The target is endoribonuclease YbeY from the Patescibacteria group.

Target sequence: MSTISISHTIRNPWDTAGFEEIVRHILGPRYSVSIVLIGDTVAKKLNKQYRNKTSPANILTFPLTKNEAEIFLNVAGIKREAHRFGFTPSQHGRFLLIHGCLHLKGHTHGSTMERAEERALKKFAIR

Starting binder sequence: MSEKEEAIKEVEELAEKYGVDLDDVYSEDNDAINIVKAFEAIDEKGGDSEDLDTLISILILFLFN

The predicted pose of the binder on its target:
Amino acid sequence: MSTISISHTIRNPWDTAGFEEIVRHILGPRYSVSIVLIGDTVAKKLNKQYRNKTSPANILTFPLTKNEAEIFLNVAGIKREAHRFGFTPSQHGRFLLIHGCLHLKGHTHGSTMERAEERALKKFAIR
Amino acid sequence: MSEKEEAIKEVEELAEKYGVDLDDVYSEDNDAINIVKAFEAIDEKGGDSEDLDTLISILILFLFN
Repeated sequence: MSTISISHTIRNPWDTAGFEEIVRHILGPRYSVSIVLIGDTVAKKLNKQYRNKTSPANILTFPLTKNEAEIFLNVAGIKREAHRFGFTPSQHGRFLLIHGCLHLKGHTHGSTMERAEERALKKFAIR
Repeated sequence: MSEKEEAIKEVEELAEKYGVDLDDVYSEDNDAINIVKAFEAIDEKGGDSEDLDTLISILILFLFN
């Protein structure tokens, strides 16, 4: 049975409402994901040592197997960046998770990716 | 001793250096998450940048193996 886990390594809990729905909708019922909400220092150092040019800032995705991944979200970076997208921090967190999941599914930049992001945003991120 | 076992011992040594009790920190059945938690605890204790970079190298080992 597939597992979606959400863990915090930071002191203050982050609002993860809708994360499980997003993962299940985009990746399907058999994809296992560990989502880890991390601090700025570990995120910056991890990003420096591991580069993924197809991921947005403040999210790092690590495919482990065909149906397993770990996703790291930099909460401090999300808070700093949200207003640039016209989002609350919670909305921006959901936006980044959507993008990360579409990346894991194999979408690339282009009109297909934009349409998938638009549909997912309407469903999950702006509510 | 495997590469992962050596890395776990190195995390333990770094925790001891900074006075971090890993029994209070480790709470998951996922080594990568526990390494991030150790990183956060050591950073809070003023961990040197070189020691924090070592923890990131160890984390990457567990993420890709």

All structures and binding effects here are predictions drawn from computer-modelled interfaces, not measurements.

## Candidate 1

What does D43I do to the starting binder?

Prediction: It is very harmful in the model, and the starting design remains the incumbent. Binder D43, in helix 2, only grazes target T41, yet with isoleucine the binder cannot be placed reliably. This site may prefer a polar group, but so light a contact does not explain the size of the loss.

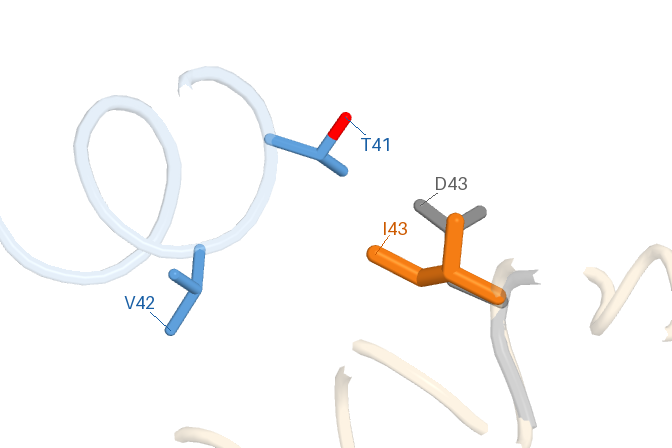
D43I is overlaid on the incumbent's pose near target T41 and V42, with the old side chain gray, the new one orange and target residues blue. Only one of the repeated predictions is pictured each time, with dashes for its possible hydrogen bonds; the text goes by what most predictions agree on, which may be fewer bonds.

## Candidate 2

How does N30S/E40I/D43E compare with the incumbent?

Prediction: Modelled binding is weaker, so none of these substitutions is kept. In the incumbent, loop residue N30 hydrogen-bonds to target E70, and E40 in helix 2 bonds to target T9 and the backbone of G39. Serine has less reach, and isoleucine's side chain cannot hydrogen-bond, while D43E retains its charge. Lost bonds are a plausible cause, but the new pose is uncertain and the effects cannot be separated.

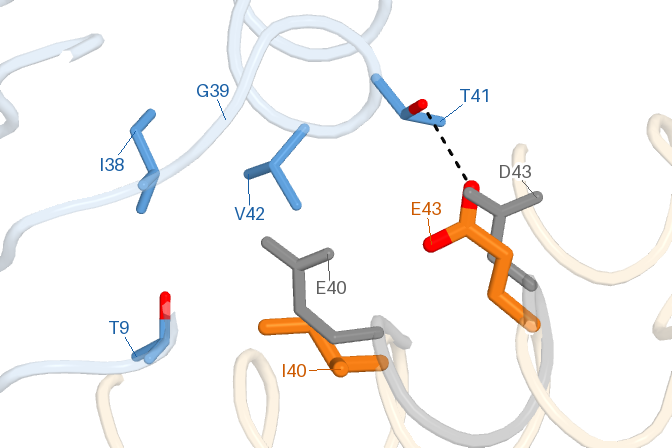
E40I and D43E are shown with target T9, G39, T41 and V42.

## Candidate 3

What follows from F39E/E44V/I60V?

Prediction: A large predicted loss leaves the incumbent in place. Binder F39 lies against target T41, V42 and K45, binder E44 forms a salt bridge with target R11, and binder I60 in helix 3 meets target L46 and Q49. The candidate, which has no dependable pose, puts a charge into the first site, removes one from the second and shrinks the third. Any of these could contribute.

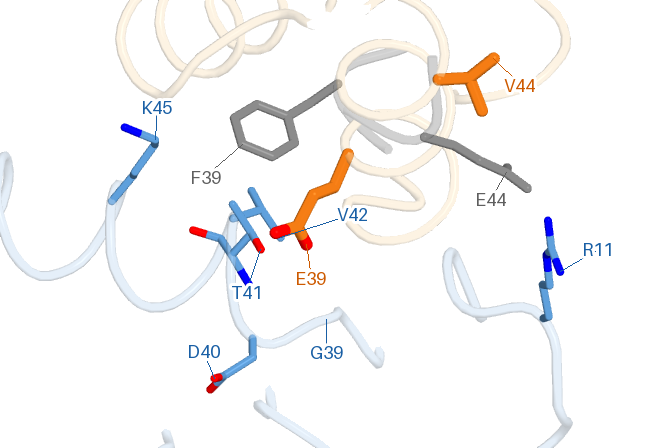
F39E and E44V are overlaid on the incumbent's pose near target R11, T41, V42 and K45.

## Candidate 4

Is I56Q helpful, harmless or harmful?

Prediction: The model finds it very harmful, and it is dropped. Binder I56 in helix 3 nestles against target K45, L46 and Q49. Glutamine yields no trustworthy arrangement, probably because its amide is a poor partner for leucine and the hydrocarbon stems of the neighboring side chains.

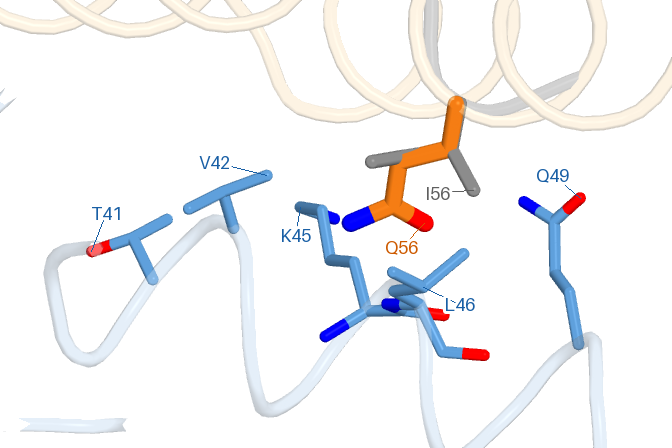
I56Q is overlaid on the incumbent's pose beside target K45, L46 and Q49.

## Candidate 5

How does the binder respond to F39L?

Prediction: It is predicted to bind more tightly, and this candidate becomes the incumbent. Binder F39 touches target T41, V42 and K45, whereas L39 rests only on V42. Binder E40 now also settles against target V42. The smaller hydrophobic side chain may let helix 2 seat better, so fit could matter more here than breadth of contact.

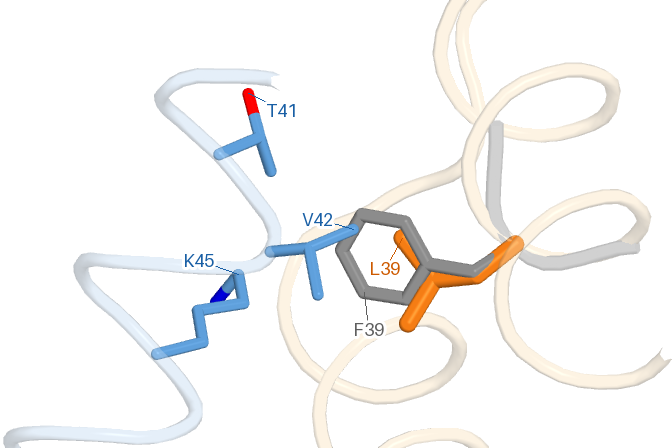
F39L is shown with target T41, V42 and K45.

## Candidate 6

What is the effect of K37I?

Prediction: It is harmless in the model but brings no gain, so K37 stays. Both side chains lean on target T9 from helix 2, suggesting that this contact needs lysine's carbon chain more than its charge. The hydrogen bond from binder N30 to target E70 disappears without an evident net cost.

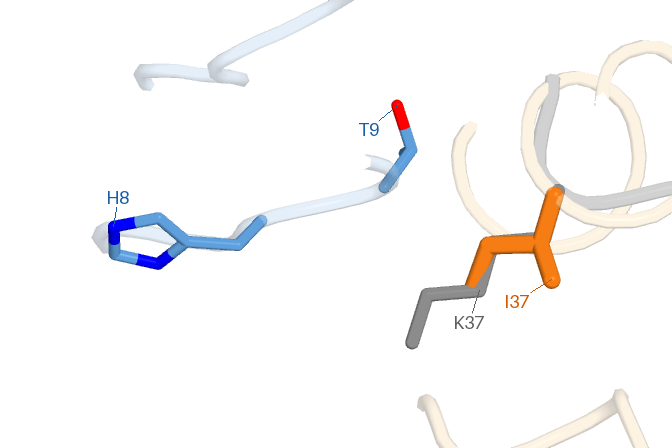
K37I is shown beside target H8 and T9.

## Candidate 7

What does I60V do on its own?

Prediction: Computed binding is much weaker, and the incumbent stands. Binder I60 presses against target L46 and Q49, but V60 only just reaches L46. The backbone of binder D53 also loses its hydrogen bond to target Q49. Valine is still hydrophobic and just one carbon smaller, which suggests that reach matters at this position.

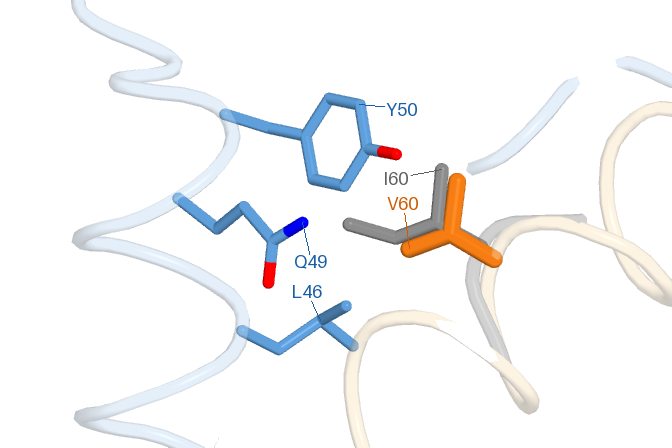
I60V is shown with target L46, Q49 and Y50.

## Candidate 8

How does I33H fare?

Prediction: The candidate is far less likely to bind, by the model, and is set aside. Binder I33 in helix 2 sits on target strand residues S7 and V36. With histidine the placement becomes uncertain, perhaps because a flat, polar ring fits this surface less well than a branched hydrocarbon.

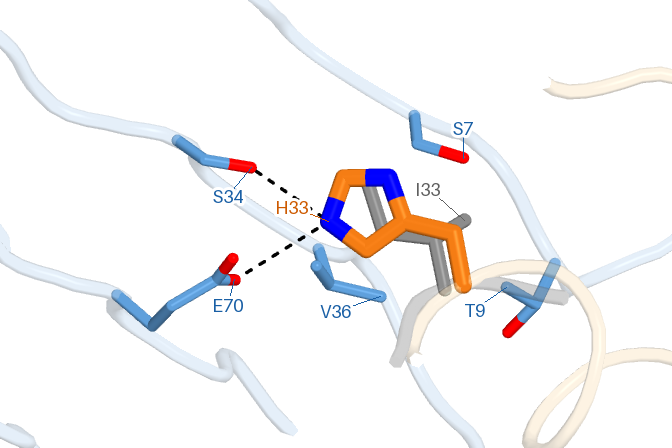
I33H is shown near target S7, S34, V36 and E70.

## Candidate 9

What happens with V36F/L39F/E40Q?

Prediction: The predicted loss is large, and nothing is carried forward. In the incumbent, binder V36 and E40 both contact target T9 and V42, and binder L39 meets V42. F36 may crowd this patch, while Q40 removes the charge from a hydrogen-bonding group and L39F undoes an earlier gain. With no reliable pose and simultaneous substitutions, their shares are unknown.

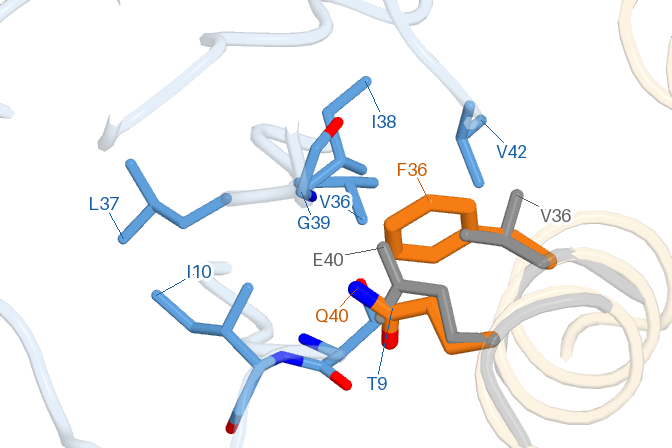
V36F and E40Q are overlaid on the incumbent's pose near target T9, G39 and V42.

## Candidate 10

Does L39H/L63M/F64M alter predicted binding?

Prediction: The candidate is expected to bind much more weakly and is not kept. Near the end of helix 3, binder L63 lies against target F62, E70 and F72, and binder F64 against target Y50 and F62. Flexible methionines may hold this largely aromatic patch less firmly, and H39 brings polarity to the site facing target V42. The model settles on no clear pose, so either explanation remains open.

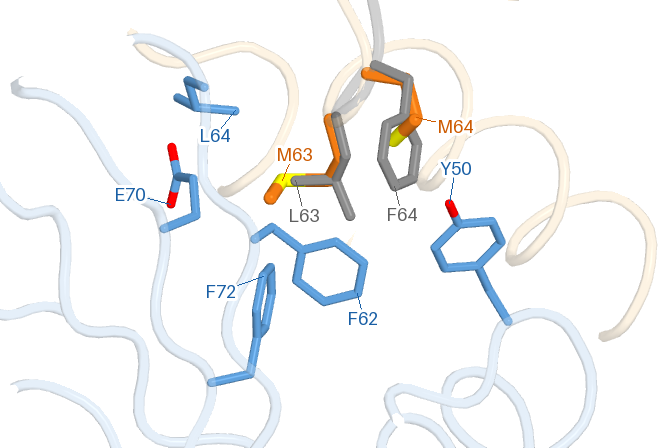
L63M and F64M are overlaid on the incumbent's pose near target Y50, F62, E70 and F72.

## Candidate 11

Where does S57Q leave the design?

Prediction: Modelled binding is about the same, and S57 is retained. This helix 3 serine hydrogen-bonds to target Q49, which glutamine merely brushes. The bond from binder D53's backbone to target Q49 goes too. Neither bond seems essential, hinting that the harm from I60V comes mainly from lost packing.

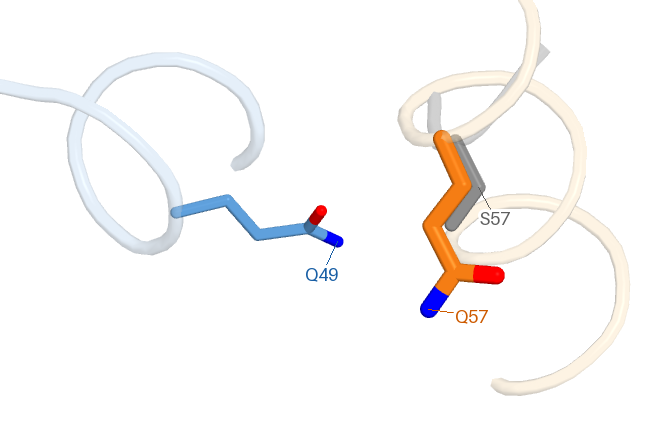
S57Q is shown beside target Q49.

## Candidate 12

What does F64L do at the binder's last position?

Prediction: It gives a predicted gain and joins F39L in the incumbent. Binder F64 contacts target Y50 and F62, while the leucine keeps only Y50. A smaller hydrophobic group may sit more comfortably at the helix end, though the contacts alone do not account for the gain.

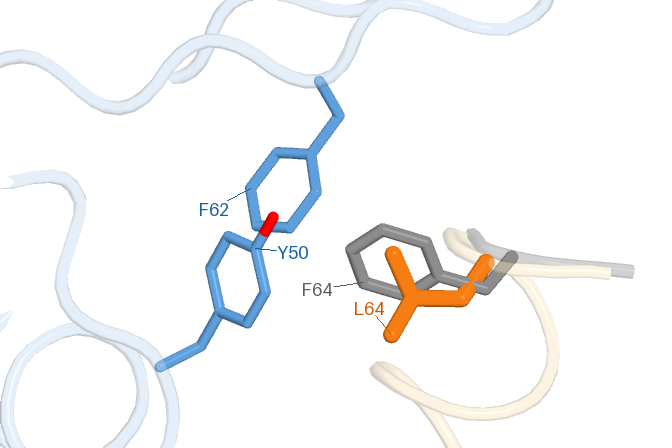
F64L is shown with target Y50 and F62.

## Candidate 13

How does V36S affect the binder?

Prediction: Computed binding is far weaker, so the valine stays. Binder V36 in helix 2 is tucked against target T9 and V42, and the serine variant cannot be positioned with confidence. Being smaller and polar, serine probably gives up hydrophobic packing without a compensating hydrogen bond.

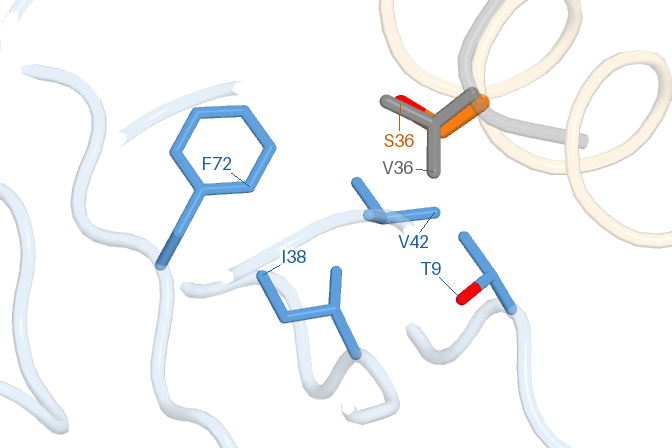
V36S is shown with target T9, I38, V42 and F72.

## Candidate 14

What comes of L52W?

Prediction: It is very harmful in the model and is discarded. Binder L52 in helix 3 lies along target K45. Tryptophan can pack well against lysine in general, but here no convincing pose emerges, possibly because its double ring is too bulky for the space.

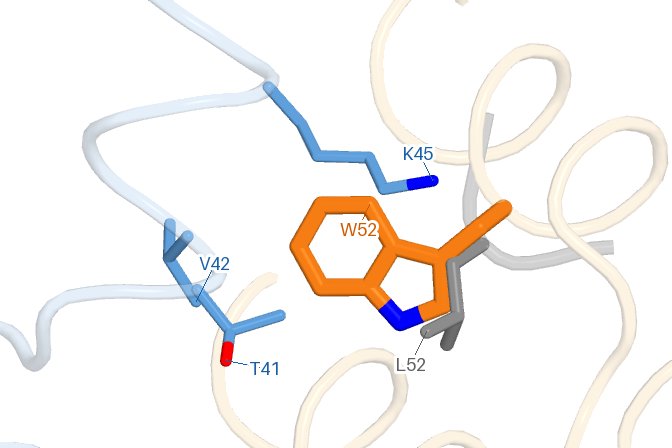
L52W is shown near target T41, V42 and K45.

## Candidate 15

How does I56N compare with the incumbent?

Prediction: It brings a large predicted loss, and I56 remains. Binder I56 now touches target V42 as well as K45, L46 and Q49. Asparagine, like the longer glutamine, leaves the pose unresolved. That both amides fare poorly points to their polarity or shape more than their length.

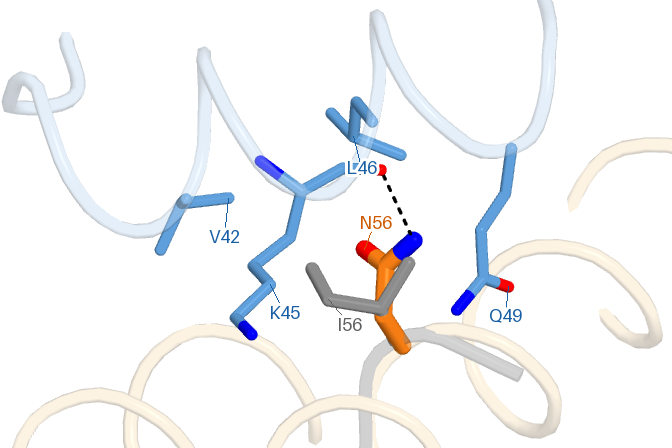
I56N is shown with target V42, K45, L46 and Q49.

## Candidate 16

What is the result of I33V/A41R/I60L?

Prediction: Modelled binding is stronger, and all three substitutions enter the incumbent. Binder V33 preserves the contacts with target S7 and V36. Where binder A41 has no stable contact, R41 reaches from helix 2 to hydrogen-bond with the backbone of target T9 and lie against target R11, despite their like charges. Binder L60 keeps target L46, Q49 and Y50 and adds F62.

Elsewhere, binder E44 gains packing against target R11 and binder L64 against target F62, while binder S57 loses its bond to target Q49. The new backbone bond and broader packing may both help, but no substitution can be credited alone.

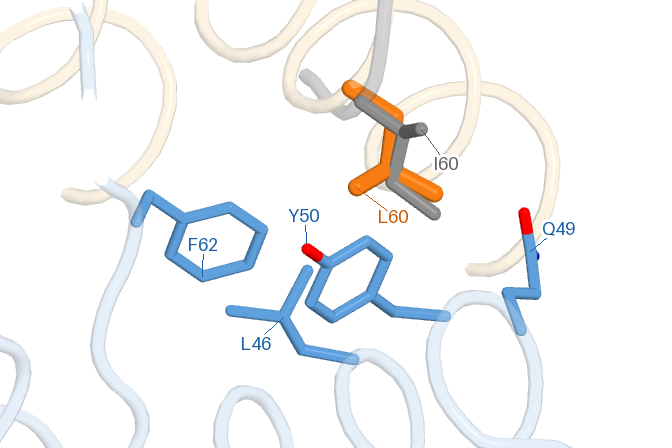
I60L is shown with target L46, Q49, Y50 and F62.

## Candidate 17

Is D24E/S49D/I56T helpful, harmless or harmful?

Prediction: The set is harmless in the model, and the incumbent is unchanged. Binder loop position 24 makes no lasting target contact with either residue. In helix 3, S49D turns a hydrogen bond with target K45 into a salt bridge. Binder T56 keeps target K45, L46 and Q49 but loses V42, and packing against target K45 passes from binder L52 to D53.

Threonine branches near the backbone as isoleucine does, which may explain why it is tolerated when the amides are not. Alternatively, the salt bridge may offset a cost.

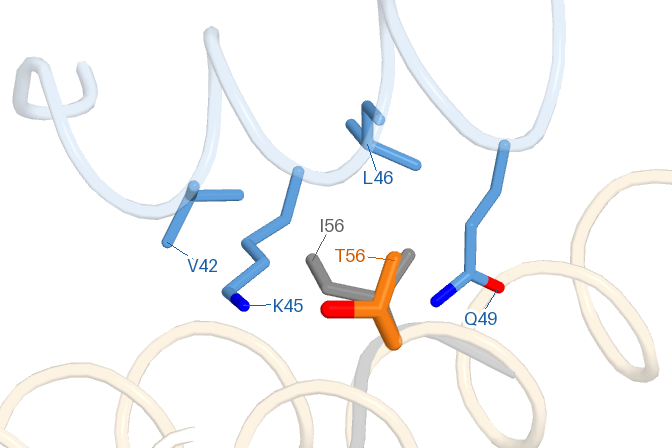
I56T is shown with target V42, K45, L46 and Q49.

## Candidate 18

How does N30R/E40W/L59F fare?

Prediction: By the model it is much less likely to bind, and it is not adopted. In the incumbent, binder N30 bonds to target E70, binder E40 bonds to target T9 and the backbones of I10 and G39, and binder L59 rests on target L46. Every replacement is larger, and tryptophan cannot accept hydrogen bonds as glutamate does. Crowding or lost bonds could be responsible, but there is no reliable pose to decide.

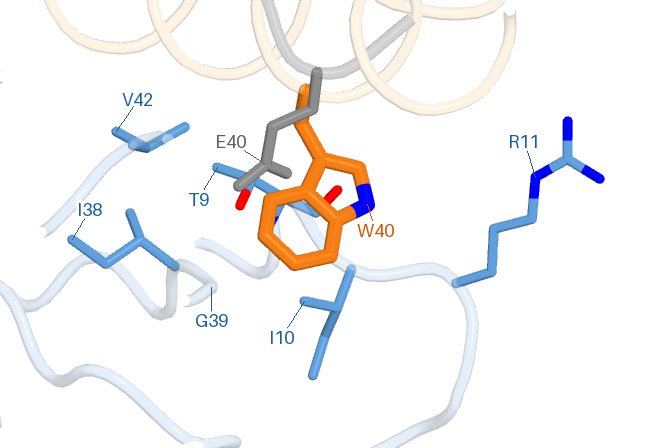
E40W is shown near target T9, I10, G39 and V42.

## Candidate 19

What effect does L52D have?

Prediction: The candidate is predicted to bind more weakly, so L52 stays. Binder D52 still lies against target K45 but forms no salt bridge with it. Aspartate probably gives up leucine's hydrophobic surface without placing its charge where it can pair.

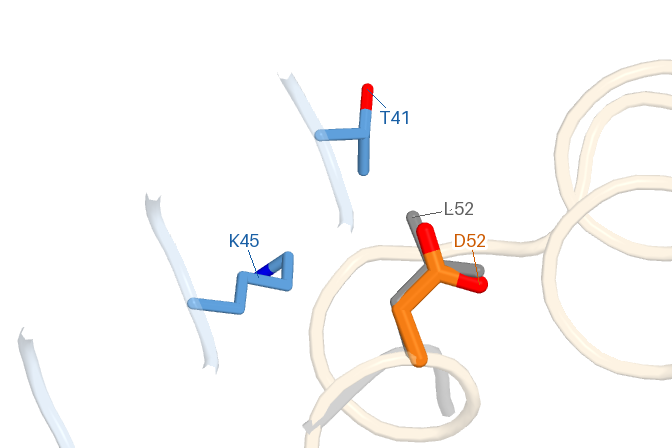
L52D is shown beside target T41 and K45.

## What the target wants

The best design overall is candidate 16, which carries I33V/F39L/A41R/I60L/F64L relative to the start. It has a confidently modelled interface and is predicted to bind far more tightly than the starting binder.

Final binder sequence: MSEKEEAIKEVEELAEKYGVDLDDVYSEDNDAVNIVKALERIDEKGGDSEDLDTLISILLLFLLN

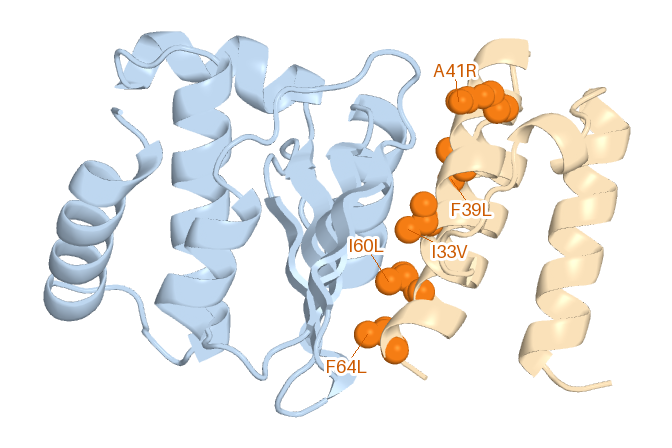
The whole final complex is shown with the target pale blue, the binder pale orange and the side chains that differ from the start as orange spheres.

The predictions favor moderately sized aliphatic side chains along two binder helices. In helix 2, binder V33 covers target S7 and V36, binder V36 meets target T9 and V42, and binder L39 rests on target V42. In helix 3, binder L52, I56, L59 and L60 follow the target helix from V42 to Y50, while binder L63 and L64 cover the aromatic patch of target Y50, F62 and F72. The clearest individual gains come from leucine replacing phenylalanine at binder positions 39 and 64.

The favored design surrounds this packing with polar partners: binder E40 and R41 for the target's loop backbone, E44 for target R11, and D53 for target K45. None of these is tested alone. Binder D43, which ends up hydrogen-bonded to target T41, appears best kept polar, while binder positions 37 and 57 each tolerate the substitution tried.

On the binder, the predictions advise against serine at 36, histidine at 33, amides at 56, isoleucine at 43, a side chain as short as valine at 60, and tryptophan or aspartate at 52.